The starting design was an antibody Fv set against a DUF3489 domain-containing protein from Alphaproteobacteria, with the three VH loops forming its interface.

Target: MARAQNVKTKTLSSETRKISTAATAATRETNKAATIVALLKSKRGATIPELMEATGWQSHSVRGFLAGALRTRHGLEPVSDKRDGELRRYRAR

Starting design: VH: QVQLVESGGGVVQPGRSLRLSCAASGFPFDYHGMHWVRQAPGKGLEWVALIRAFGAKAYYADSVKGRFTISRDNSKNTVYLQVNTLRAEDTALYYCARHLLTDSTPDNLYLDYWGQGTLVTVSS VL: QSVLTQPPSVSAAPGQMVTISCSGSSSNIGSNGVSWYQHLPGTAPKLLIYDNNKRPSGIPDRFSGSKSGTSVTLGITGLQTGDEADYYCGTWDNSLNAGVFGGGTKLTVL

Numbering runs sequentially along each chain. All structures here were modeled, so every effect on binding should be read as a prediction, not a measurement.

In CDR-H1, VH Pro28 lay against target Arg44, while VH Tyr31 touched target Leu39, Arg44 and Glu50 and hydrogen-bonded to the Gly45 backbone. Target Glu53, on a helix, formed a salt bridge with VH Arg52 and hydrogen bonds with the backbones of VH Gly33 and Ala53. VH Phe54 rested on target Leu39 and Ala54. In CDR-H3, VH Leu101 met target Glu50 and Glu53, and VH Pro106 met target Met52 and Gly56.

## Step 1: VH R52K and T102M

With R52K and T102M, predicted binding was much weaker. VH Arg52 had paired with target Glu53, while VH Thr102 grazed target Pro49 and Met52. Lysine keeps the charge but offers fewer hydrogen bonds, and methionine needs more room. No reliable pose emerged, and either mutation could have been responsible.

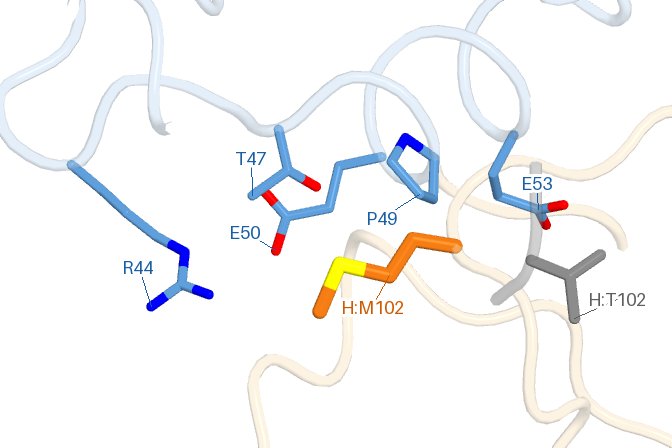
VH T102M is overlaid on the earlier pose near target Pro49, Glu50 and Glu53, with the old side chain gray, the new one orange and target residues blue. Here and below, any dashes link polar atoms that lie close in one sampled model; the text goes by what most predictions agree on, which may be fewer bonds.

## Step 2: VH Y31S and D103T

Y31S and D103T together were predicted to be damaging. Serine removed the ring that had spanned target Leu39, Arg44 and Glu50, and threonine removed a charge near target Pro49, Met52 and Ser59. The variant could not be placed with confidence.

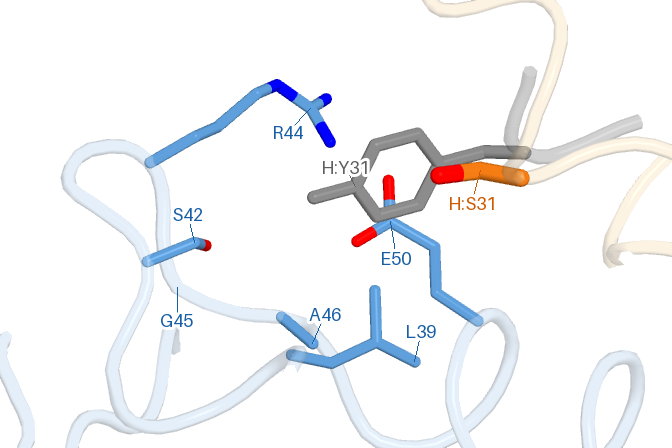
VH Y31S is shown with target Leu39, Arg44, Gly45 and Glu50.

## Step 3: VH Y31D

Y31D alone made predicted binding far weaker. The modeled pose became uncertain. Like serine, aspartate probably could not fill the space the tyrosine had occupied, and its charge may also have repelled target Glu50.

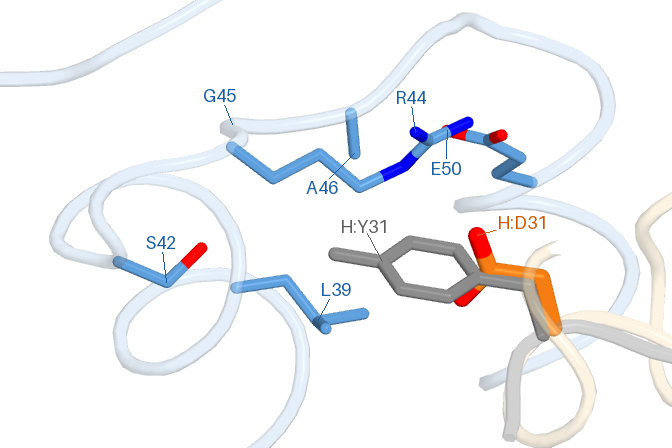
VH Y31D is overlaid on the earlier pose beside target Leu39, Arg44 and Glu50.

## Step 4: VH A53E

A53E was predicted to be highly damaging. VH Ala53 had nestled against target Glu53 and bonded to it through the backbone. No dependable pose remained, plausibly because a longer, acidic side chain crowded and repelled that glutamate.

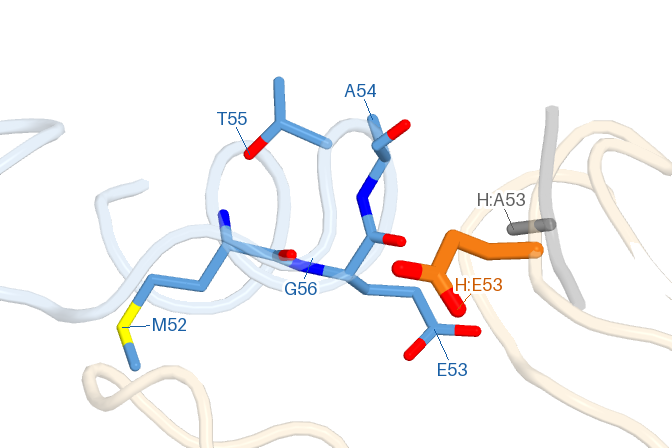
VH A53E is overlaid on the earlier pose near target Glu53 and Ala54.

## Step 5: VH S104D

Predicted binding was essentially unchanged by S104D. Serine and aspartate both only brushed target Met52, which suggested a peripheral position. The mutation was not kept.

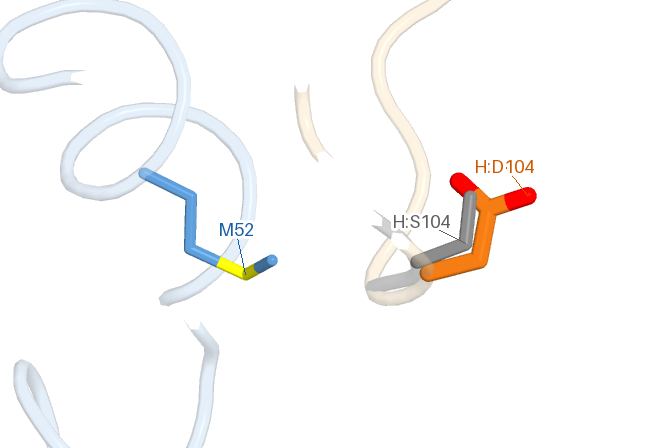
VH S104D is shown beside target Met52.

## Step 6: VH T102V

For T102V, predicted binding was much weaker. VH Thr102 had only skimmed target Pro49 and Met52, yet swapping its hydroxyl for a methyl left no trustworthy pose. The contacts did not explain this, though the hydroxyl may have helped shape CDR-H3.

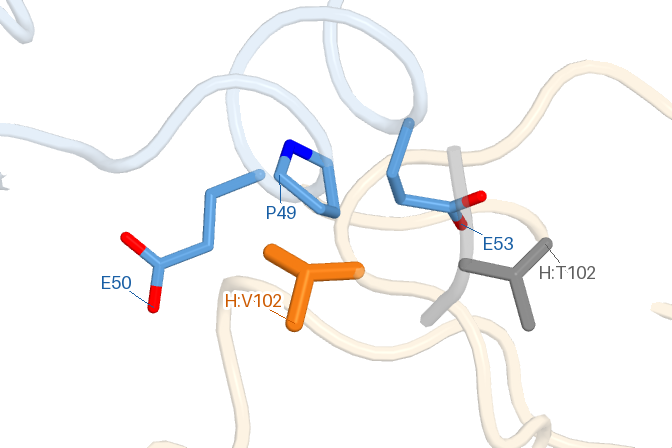
VH T102V is overlaid on the earlier pose near target Pro49, Glu50 and Glu53.

## Step 7: VH G33Y, F54V and T105I

The combination of G33Y, F54V and T105I was predicted to be severely damaging. Tyrosine added bulk where the VH Gly33 backbone had bonded to target Glu53, and valine removed the ring over target Leu39 and Ala54. VH Thr105 had only grazed target Gln58. Crowding was a plausible cause, but the pose was unresolved and no mutation was isolated.

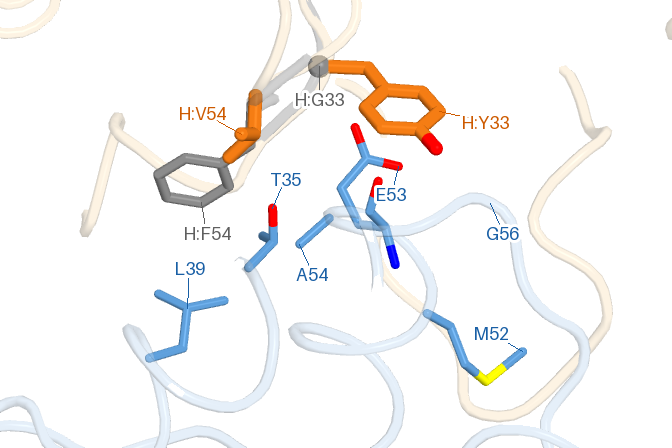
VH G33Y and F54V are overlaid on the earlier pose near target Leu39, Glu53 and Ala54.

## Step 8: VH D103E

D103E made predicted binding much stronger. The aspartate had made only glancing contact with target Pro49, Met52 and Ser59. The glutamate lay against target Ile48 and Pro49, hydrogen-bonded to Ser59 and formed a salt bridge with Arg63. One extra methylene apparently brought the same charge within reach of these partners. This became the best design so far.

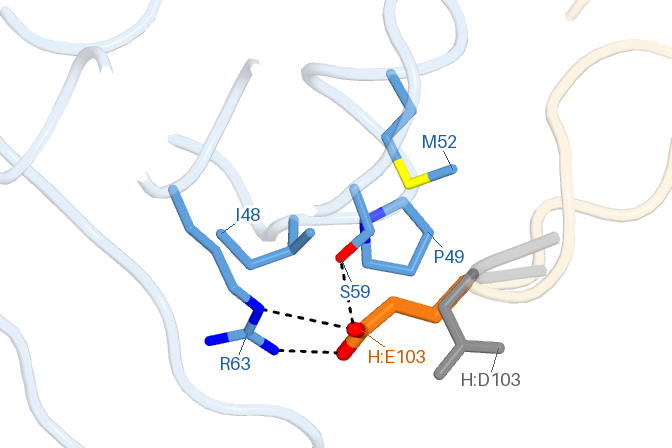
VH D103E is shown with target Ile48, Pro49, Ser59 and Arg63.

## Step 9: VH E103Q and P106L

E103Q with P106L was predicted to be very damaging. Glutamine lacks the charge that had paired with target Arg63, while leucine replaced a rigid proline lying on target Met52 and Gly56. Either loss might explain why no convincing pose was found.

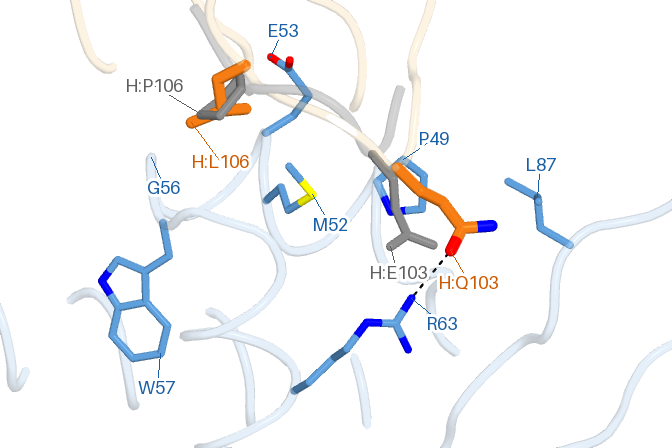
VH E103Q and P106L are shown with target Met52, Gly56 and Arg63.

## Step 10: VH L101V and T102D

After L101V and T102D, predicted binding was far weaker. VH Val101 still touched target Pro49, Glu50 and Glu53, and VH Asp102 grazed Pro49. However, the pose shifted and VH Glu103 lost target Ile48, Ser59 and Arg63. A new hydrogen bond from VH His99 to target Glu53 evidently did not compensate.

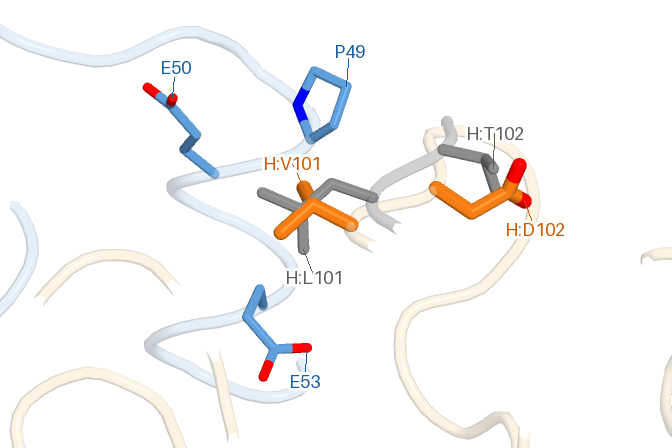
VH L101V and T102D are shown with target Pro49, Glu50 and Glu53.

## Step 11: VH P28D, A53S and H99K

P28D, A53S and H99K were jointly predicted to be advantageous. VH Asp28 turned simple contact with target Arg44 into a salt bridge. VH Lys99 formed another with target Glu53, which histidine had scarcely reached. VH Ser53 kept the backbone bond to Glu53 and added a hydrogen bond to the target Ala54 backbone.

The pose shifted, costing VH Tyr31 its bond to target Gly45. Better charge pairing probably outweighed that loss, although no single mutation could be credited. All three were carried forward.

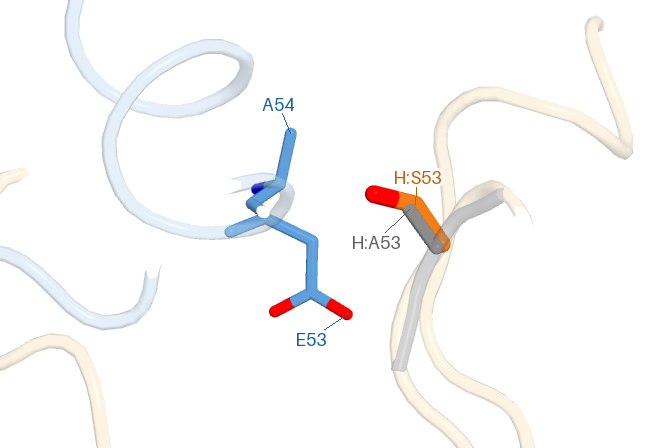
VH A53S is shown near target Glu53 and Ala54, with the old binder overlaid on the new pose.

## Step 12: VH F27E and R52N

Against the new best design so far, F27E and R52N made predicted binding much weaker. VH position 27 had no consistent target contact before or after. VH Arg52 had held target Glu53 through a salt bridge and a bond to its backbone, whereas the short, neutral asparagine only brushed Glu53 and Ala54. That loss was the likelier cause, though F27E might have disturbed CDR-H1.

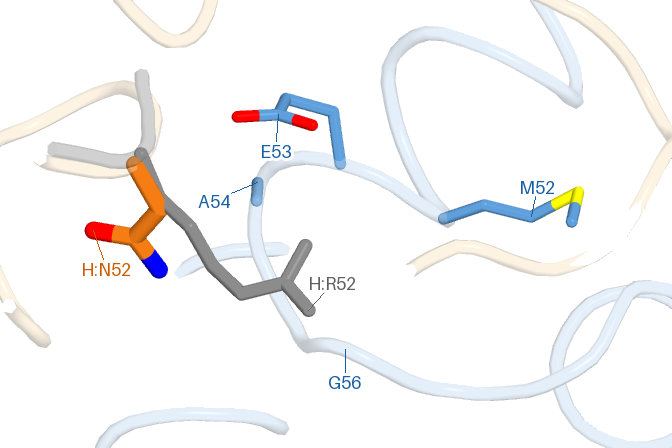
VH R52N is shown with target Glu53 and Ala54.

## Step 13: VH F27P, D30Y and F54T

F27P, D30Y and F54T were predicted to be tolerated, with no net gain. In a shifted pose, VH Thr54 touched target Ala54 but lacked the phenylalanine's contacts with Thr11 and Leu39. VH Tyr30 reached target Leu39, which aspartate had not, so one ring may have stood in for another. VH Pro27 just reached target Arg44. None was kept.

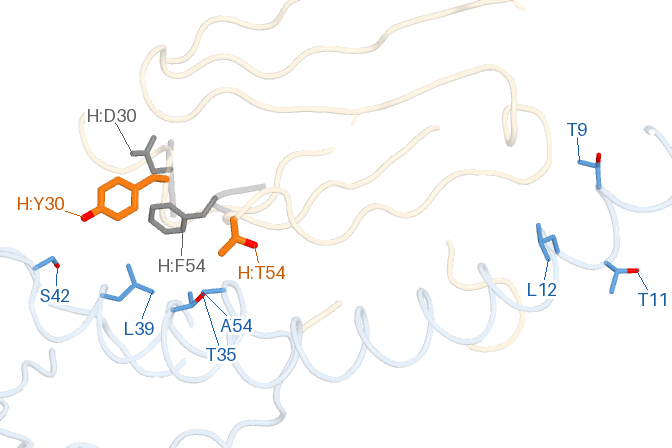
VH F54T and D30Y are shown with target Thr11, Leu39 and Ala54.

## Step 14: VH A56G

A56G left predicted binding about the same. The pose moved and a faint contact with target Ala54 disappeared, suggesting that the methyl group had contributed little. VH Ala56 was retained.

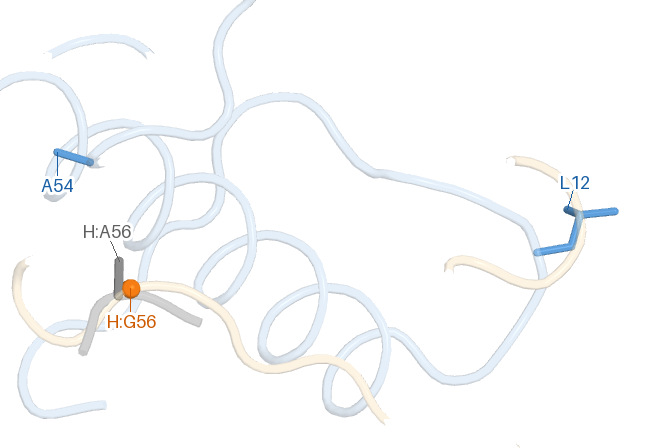
VH A56G is shown with target Leu12 and Ala54.

## Step 15: VH H32Y and G55I

Predicted binding was stronger with H32Y and G55I. VH Tyr32, like the histidine, only skimmed target Glu53. VH Ile55 settled against the helical target residues Lys32 and Thr35, where glycine had made no lasting contact, and VH Phe54 regained target Ala54 as the pose shifted. The added nonpolar contact was the likelier source of the gain, though it was not tested alone. Both mutations were kept.

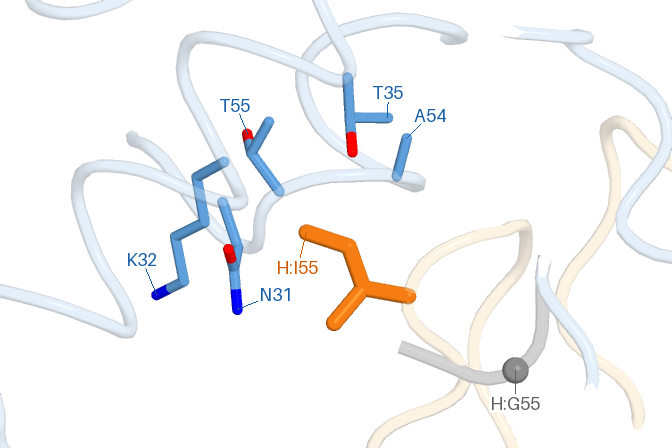
VH G55I is shown near target Lys32 and Thr35, with the old binder overlaid on the new pose.

## Step 16: VH D28A and G33Q

The pair D28A and G33Q was predicted to be damaging. VH Ala28 still touched target Arg44 but could not form the salt bridge. VH Gln33 hydrogen-bonded to target Glu53 in place of the glycine's backbone bond, while VH Ser53 lost its bond to target Ala54 and VH Ile55 left target Thr35. Lost charge pairing and local crowding may both have contributed.

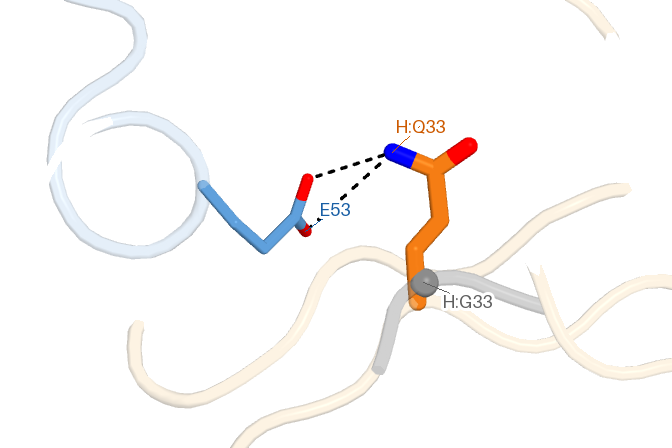
VH G33Q is shown beside target Glu53.

## What the target wants

The best design overall came from step 15 and carried VH P28D, H32Y, A53S, G55I, H99K and D103E. Its modeled interface was confident, and its predicted binding was much stronger than at the start.

Final design: VH: QVQLVESGGGVVQPGRSLRLSCAASGFDFDYYGMHWVRQAPGKGLEWVALIRSFIAKAYYADSVKGRFTISRDNSKNTVYLQVNTLRAEDTALYYCARKLLTESTPDNLYLDYWGQGTLVTVSS VL: QSVLTQPPSVSAAPGQMVTISCSGSSSNIGSNGVSWYQHLPGTAPKLLIYDNNKRPSGIPDRFSGSKSGTSVTLGITGLQTGDEADYYCGTWDNSLNAGVFGGGTKLTVL

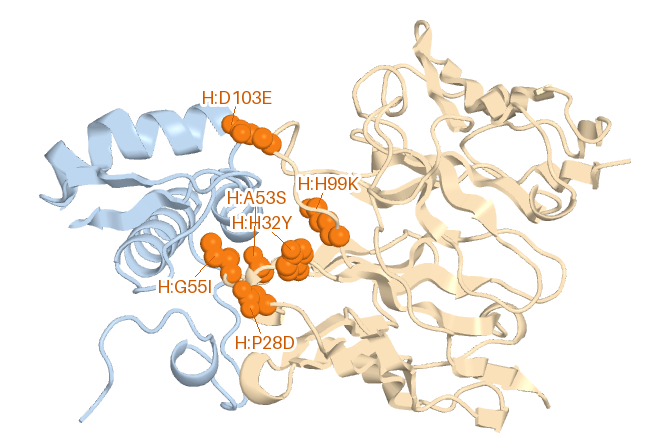
The final complex is shown with the target pale blue, the binder pale orange and side chains that differ from the start as orange spheres.

The predictions favored matching the target's charges with side chains of suitable reach. The clearest case was glutamate at VH 103, reaching target Ser59 and Arg63. In the best design, VH Arg52 and Lys99 paired with target Glu53, small residues at VH 33 and 53 let the backbone approach it, and VH Asp28 paired with target Arg44.

Around these pairs, the models favored aromatic and nonpolar cover: VH Tyr31 and Phe54 over target Leu39, VH Ile55 against target Lys32 and Thr35, VH Leu101 beside target Pro49, and VH Pro106 over target Met52 and Gly56.

The predictions argued against shrinking VH Tyr31, placing an acid at VH 53 or replacing VH Thr102. Less directly, since these changes came with others, they disfavored replacing VH Arg52, enlarging VH Gly33 or removing the charges at VH 28 and 103.